Q: The target is the quinol monooxygenase YgiN from Streptomyces, and the binder is a nanobody, each numbered sequentially along its chain.

Target: MPGAYVDERGTPMFGLMVRFTCKDEAAAAAFDELVARTGEQIRANEPGTVIYTVHRVDGRPLERIFYELYRDVAAFDTHESQDYVRSFLAEREQYLASTEVDRLDFVSGKGVDVEH

Starting nanobody: EVQLVESGGGLVQPGGSLTLSCAASGFSFLISRFAWYRQAPGKKRELVAGVDLGGAAKYMDSVKGRFTISRDNAKNSVYLQMNSLRAEDTAVYYCAAQEPLKLEYGYWGQGTLVTVSS

The predicted pose of the binder on its target:
């Protein structure tokens, strides 16, 4: 079994769960397009962003759940410093009715490669 | 209720030191960024120093080497250590917080007055 997902000094990974509720179905469609464009930049530029996944919620067509996992808090700060992320944060407000954020402490998982 | 409560302001001579403190409550401290702003009479409010989640700091040019921002996550508190104070540092100092997923600092304290005078 893989061990705890920390760096060599025991610094824990930084996780977020974010629930977005969009204003209506047109806003949700526009939000999804904006997220897709932002996601391309995240994939290209952010090795410290370990997981960045976006989900529809069955039975709740206006909701999206993001699961985000960063190598550490510094990687999260780097993510939010990117111009394309800042643009995403500004542009999405017109589409959203609410945002809920939970800070997660990574404990264990499958599909996250960690060399020991 | 969201609160940011500054303390530590006062009257000090040029070359002196002060420590400003900001106690935060009512929001998620650990995933927020913090800053100190200041506003002198007749001037626009300006960013003095900022600290991110990991503790990395940034400073306006005129305070680099003299001021130190820090955060204590265990005490939900932010500090500004001000050394080698000058008359031009006289201002009301404000603590501000920026929640994750926000572009702007949305929470502000009432301010604490720092006067640097002979």
């Amino acid at each position: 079994m893989p061990g705890a997902y920390v760096d060599e000094r025991g610094t824990p990974m930084f996780g977020l769960m974010v629930r977005f509720t969009c204003k209506d179905e047109a806003a949700a469609a526009a939000f999804d397009e904006l997220v897709a464009r932002t996601g391309e930049q995240i994939r290209a530029n952010e090795p410290g962003t370990v997981i960045y996944t976006v989900h529809r919620v069955d039975g709740r067509p206006l909701e999206r759940i993001f699961y985000e996992l960063y190598r550490d808090v510094a990687a999260f700060d780097t993510h939010e410093s990117q111009d394309y992320v800042r643009s995403f944060l500004a542009e999405r407000e017109q589409y959203l009715a609410s945002t809920e954020v939970d800070r997660l402490d990574f404990v264990s998982g499958k599909g996250v490669d960690v060399e020991h | 209720e969201v609160q940011l409560v500054e303390s530590g302001g006062g009257l000090v001579q040029p070359g002196g030191s002060l420590t400003l403190s900001c106690a935060a409550s009512g929001f998620s401290f650990l995933i927020s960024r913090f800053a100190w702003y200041r506003q002198a009479p007749g001037k626009k409010r300006e960013l003095v120093a900022g600290v991110d989640l990991g503790g990395a700091a940034k400073y306006m040019d005129s305070v680099k080497g003299r001021f130190t921002i820090s955060r204590d996550n265990a005490k939900n508190s932010v500090y500004l250590q001000m050394n080698s104070l000058r008359a031009e540092d006289t201002a009301v100092y404000y603590c501000a917080a920026q929640e994750p997923l926000k572009l702007e600092y949305g929470y502000w304290g009432q301010g604490t007055l720092v006067t640097v005078s002979s």

A: All the structures and binding effects here are computed predictions, not laboratory measurements.

Q: What does P100W with K102R do to the interaction with the target?

A: It is predicted to loosen it. The binder's P100 and K102, both in CDR3, only graze the target, P100 at F76 and E80, and K102 at L89 and E93. The mutant cannot be placed reliably, and such light contacts do not explain the loss. The starting design remains the baseline, the best so far.

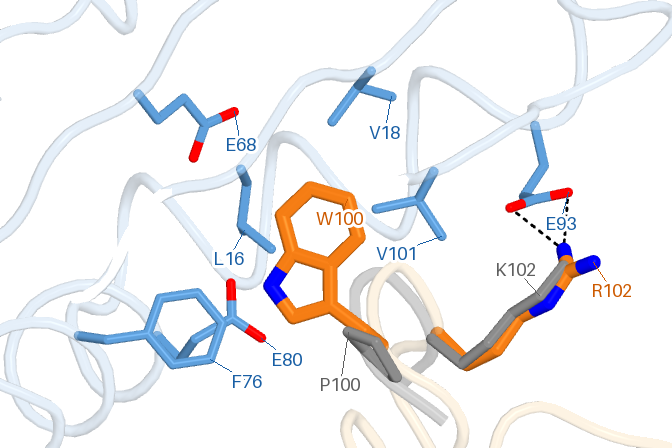
P100W and K102R near target F76, E80 and E93, with old side chains gray, new ones orange and target residues blue. The close-ups each come from a single predicted structure, whose polar contacts are dashed; a bond that most other predictions lack is treated as absent in the text.

Q: How do G54R and P100R alter the way the binder recognises the target?

A: Predicted recognition worsens, with no dependable structure. In the baseline, the backbone of G54 in CDR2 hydrogen-bonds to target D77. A long arginine might crowd that close approach, though replacing the loop-stiffening P100 could also contribute.

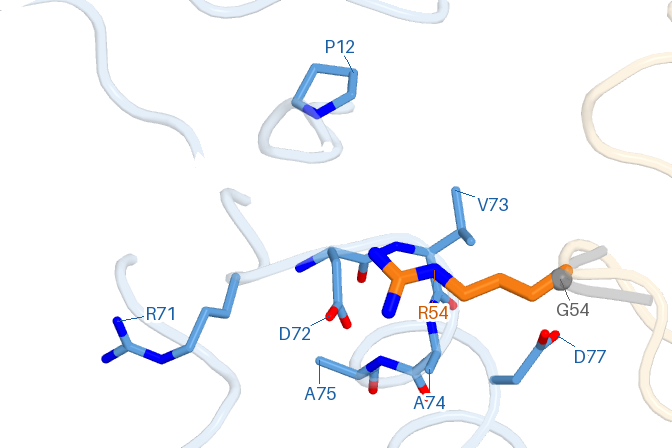
G54R, laid onto the baseline's pose, near target V73, A74 and D77.

Q: Does the I31L, G54Y, L101G mutant bind less well than the baseline?

A: Yes, it is expected to, and its position is uncertain. The baseline's I31, in CDR1, rests on target F14 and R103. Its L101 lies against target V18, L89 and V101, with backbone hydrogen bonds to E80 and R92. Glycine has no side chain to supply that hydrophobic packing, one plausible cause among the three substitutions.

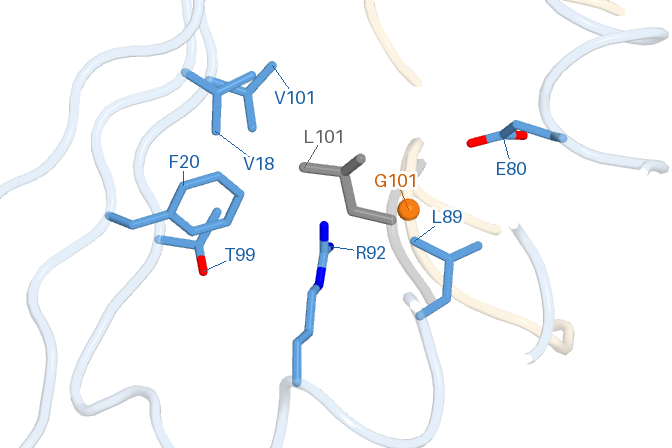
L101G near target V18, L89 and V101.

Q: What do L53I, L101W and K102R do to the interaction?

A: They loosen it in the prediction, leaving no trustworthy pose. The binder's L53 normally sits against target F14, F76 and D77. Both replacements for leucine are hydrophobic, so shape or size may matter at 53 or 101, although K102R cannot be excluded.

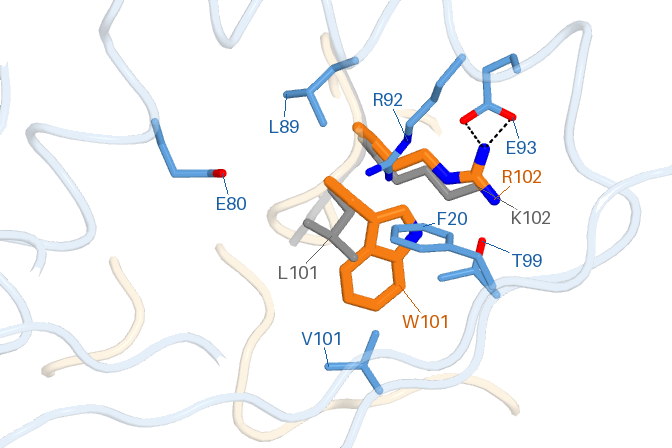
L101W and K102R near target F20, L89, R92 and E93.

Q: How do K102Q and L103A alter recognition?

A: Computed recognition worsens, and the new contacts are uncertain. The baseline's L103 covers R86, L89 and A90 on a target helix, whereas K102 makes little contact. Alanine's short reach seems the likelier cause.

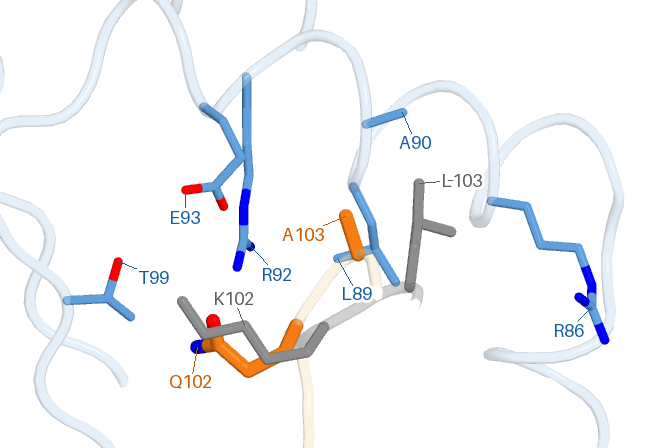
L103A and K102Q near target R86, L89 and A90.

Q: Does the L30K, G54K, L101A mutant bind less well?

A: Yes, predicted binding is weaker, without a reliable pose. The binder's L30, in CDR1, only brushes target R103. Shortening the well-packed L101, or putting a long side chain at 54, may therefore matter more.

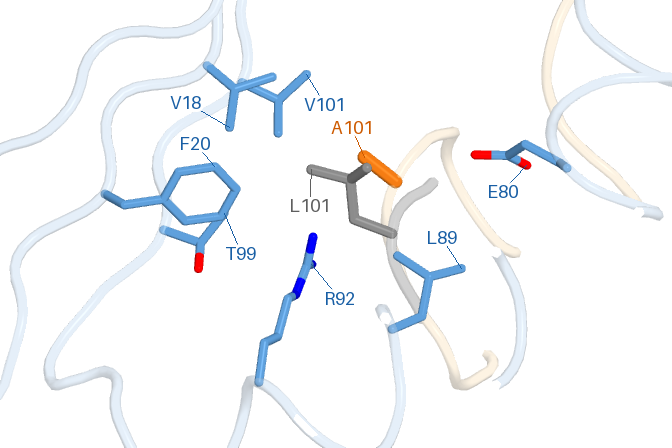
L101A near target V18, L89 and V101.

Q: Say what R33G and L53G do to the interaction.

A: The modelled interaction loosens, and no clear arrangement emerges. In the baseline, R33 in CDR1 forms salt bridges with target D77 and E80, while L53 meets the target's aromatic F14 and F76. Two glycines remove both side chains and may also make the loops floppier.

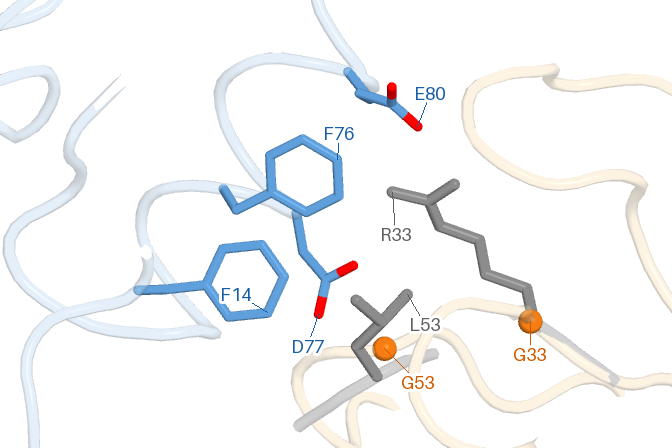
L53G and R33G, laid onto the baseline's pose, near target F14, F76, D77 and E80.

Q: How do D52N and L53K change recognition?

A: It is predicted to worsen, with the pose in doubt. The binder's D52 sits close to target D77, and asparagine should ease that repulsion between like charges. Any benefit may be outweighed by placing charged lysine where L53 meets aromatic rings.

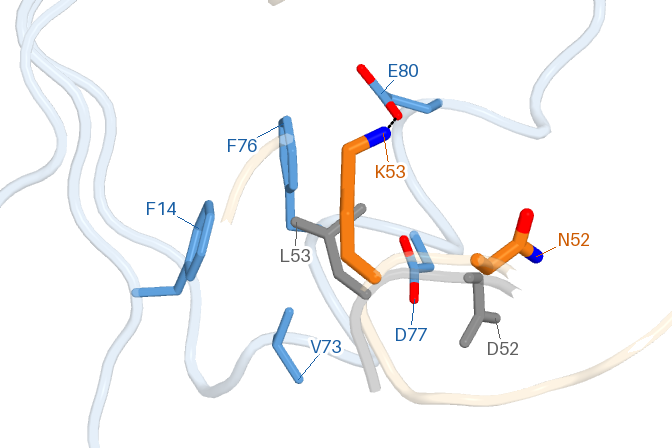
L53K and D52N near target F14, F76 and D77.

Q: Does the I31L, G54S mutant bind less well than the baseline?

A: No, it is predicted to bind better, and it becomes the baseline. L31 keeps the contact with target F14 and trades R103 for the hydrophobic L16 and V101. S54 retains the backbone hydrogen bond to target D77, adds one from its side chain and touches A74, while the binder's L53 stops packing against D77. A small hydroxyl side chain seems to suit this acidic spot, but either substitution could supply the gain.

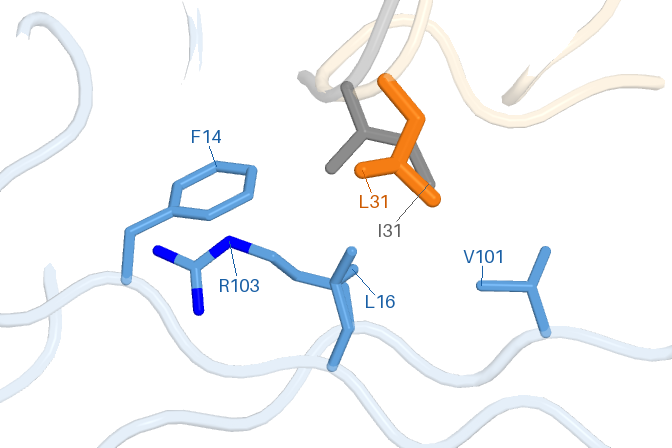
I31L near target F14, L16, V101 and R103.

Q: What do R33Y, D52L and P100I do to the interaction?

A: They are predicted to tighten it greatly, and all three join the baseline. Y33 gives up arginine's salt bridges but hydrogen-bonds to target E80 and still lies against it. L52 keeps the contact with target D77 without a repelling charge. Where P100 only skimmed target V101, I100 settles onto L16 and F76, although the binder's L31 loses target L16 and V101. Charge relief and new hydrophobic packing probably help, but their shares cannot be separated.

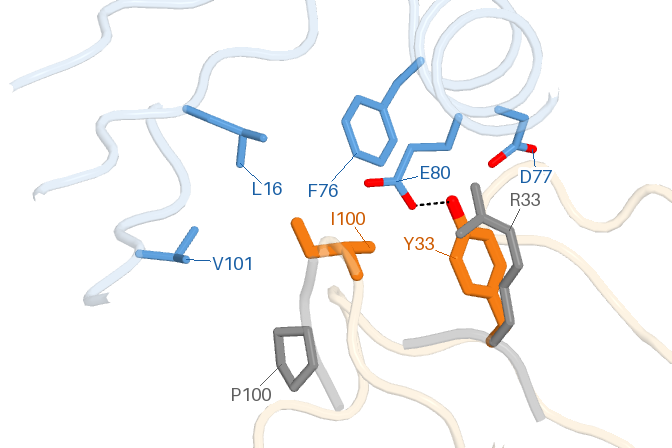
R33Y and P100I near target L16, F76, D77 and E80.

Q: How do I100V and L101I alter recognition?

A: Predicted recognition worsens sharply, so neither is kept. The binder's V100 holds target F76 but loses L16. Its I101 preserves the backbone hydrogen bonds and the contact with target V101, but loses V18. Reaching this target strand appears to depend on exact side-chain length and branching.

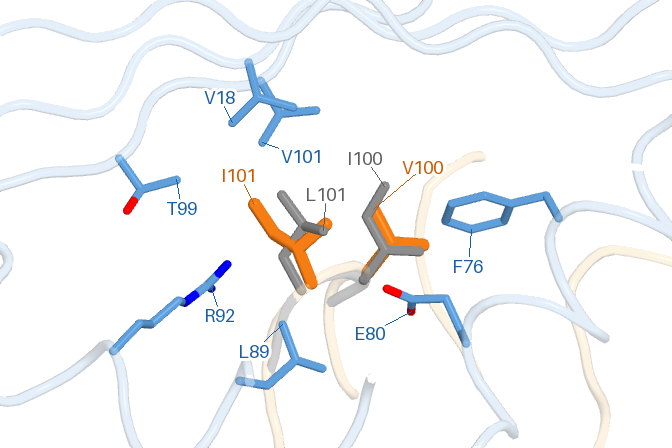
L101I and I100V near target V18, F76 and V101.

Q: Does the L52Y, L53Y, L101S mutant bind less well?

A: Yes, far less well by prediction, and it cannot be positioned with confidence. In the baseline, L52 touches target D77, L53 fits against F14, V73 and F76, and L101 against V18 and V101. The tyrosines may be too bulky, and serine too small and polar.

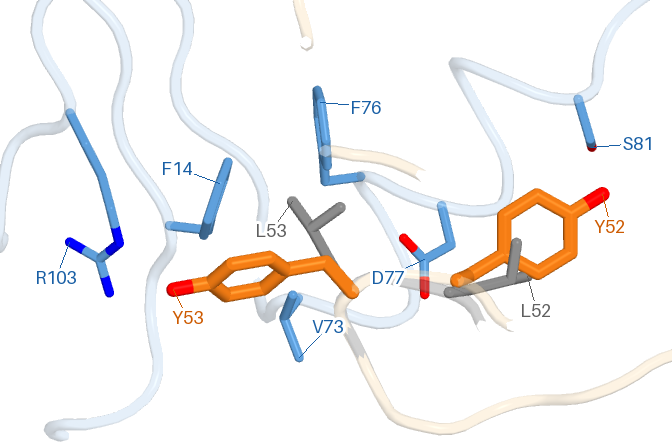
L53Y and L52Y near target F14, V73, F76 and D77.

Q: Say what L52I, L53R and K102I do to the interaction.

A: They loosen the computed interaction greatly, with no credible pose. The binder's K102 hardly reaches target L89, so it has little contact to lose. Arginine in L53's hydrophobic site is a likelier problem, though altered branching at 52, beside target D77, may add to it.

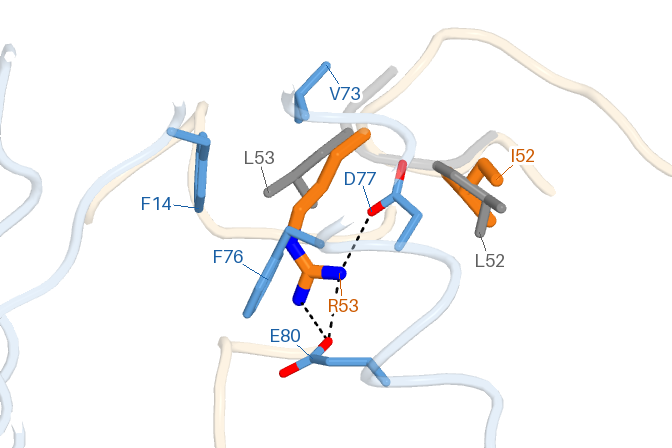
L53R and L52I near target F14, V73, F76 and D77.

Q: How do L31F, L101D and L103T affect recognition?

A: It becomes much worse in the prediction. The binder's F31 keeps target R103 and exchanges F14 for L16, V101 and D102. Its D101 loses the packing against target V18 and V101 and the backbone bond to E80, retaining only the bond to R92. Its T103 holds target L89 and A90 but loses R86. A carboxylate in L101's hydrophobic site plausibly costs most.

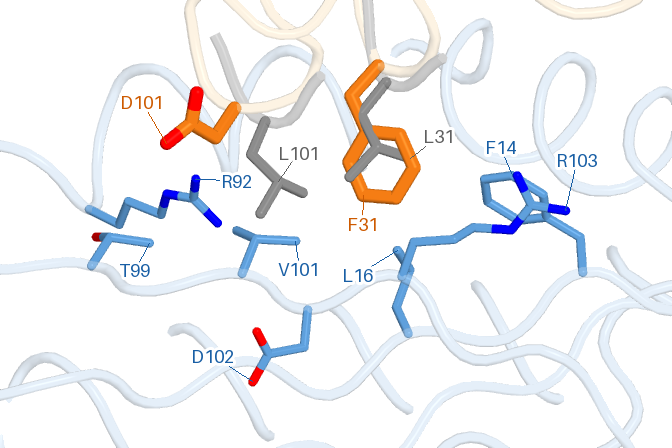
L101D and L31F near target L16, R92, V101 and R103.

Q: Does the L53R, S54V mutant bind less well than the baseline?

A: Yes, its expected binding is far weaker. R53 forms a salt bridge with target D77 but loses F14 and the backbone bond to D77. V54 still touches target V73 and A74, but serine's hydrogen bonds to D77 are gone. The binder's Y33 shifts its packing from target E80 to D77 and hydrogen-bonds there. These new polar contacts apparently cannot make up for those lost.

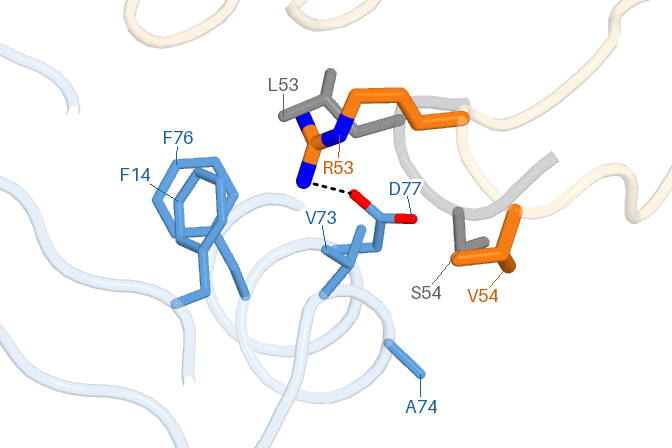
L53R and S54V near target F14, V73, A74 and D77.

Q: What do L53Y and I100V do to the interaction?

A: They are predicted to loosen it greatly. Y53 keeps target F14 and V73 but loses F76 and the backbone bond to D77, while V100 again misses target L16. The binder's L31 also loses target F14, and its S54 loses V73, suggesting that the disturbance spreads to nearby positions.

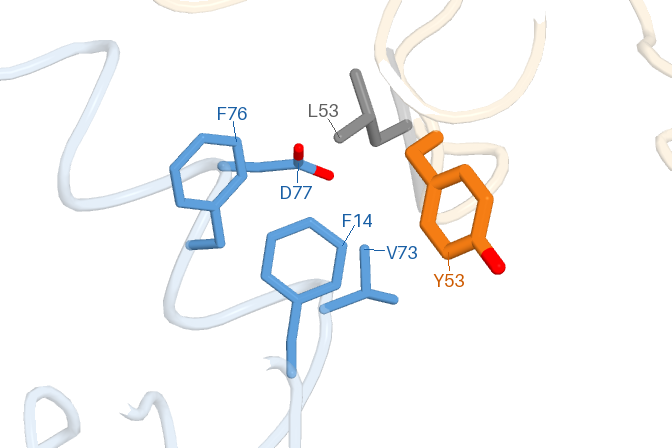
L53Y near target F14, V73, F76 and D77.

Q: Which design ranks highest overall?

A: The one carrying I31L, R33Y, D52L, G54S and P100I. It is predicted to bind far better than the starting nanobody, and its interface is modelled with confidence.

Final nanobody: EVQLVESGGGLVQPGGSLTLSCAASGFSFLLSYFAWYRQAPGKKRELVAGVLLSGAAKYMDSVKGRFTISRDNAKNSVYLQMNSLRAEDTAVYYCAAQEILKLEYGYWGQGTLVTVSS

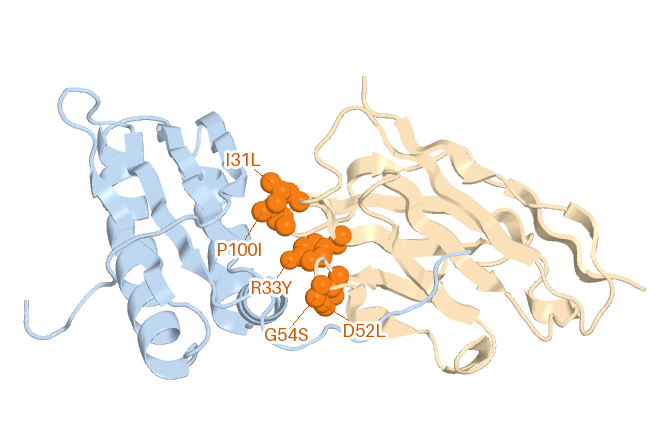
The final complex, with the target pale blue, the binder pale orange and side chains that differ from the start as orange spheres.

Q: What does this target want from a binder?

A: The predictions favor closely fitting aliphatic side chains: leucine at 53 against target F14, V73 and F76, isoleucine at 100 against L16 and F76, and leucine at 101 against V18 and V101. Binder leucines at 31 and 103 extend the packing to target F14 and R103 and to the helix around L89.

Beside the target's acidic D77 and E80, they favor neutral binder residues: tyrosine at 33 and a small serine at 54 for hydrogen bonding, and leucine at 52. The binder's backbone adds bonds from 53 and 54 to target D77, and from 101 to E80 and R92.

Since every mutant combines substitutions, preferences at single positions are inferences. With that caution, the predictions argue against negative charge at 52, charged or aromatic residues at 53 and 101, bulk at 54, and shorter side chains at 100, 101 and 103.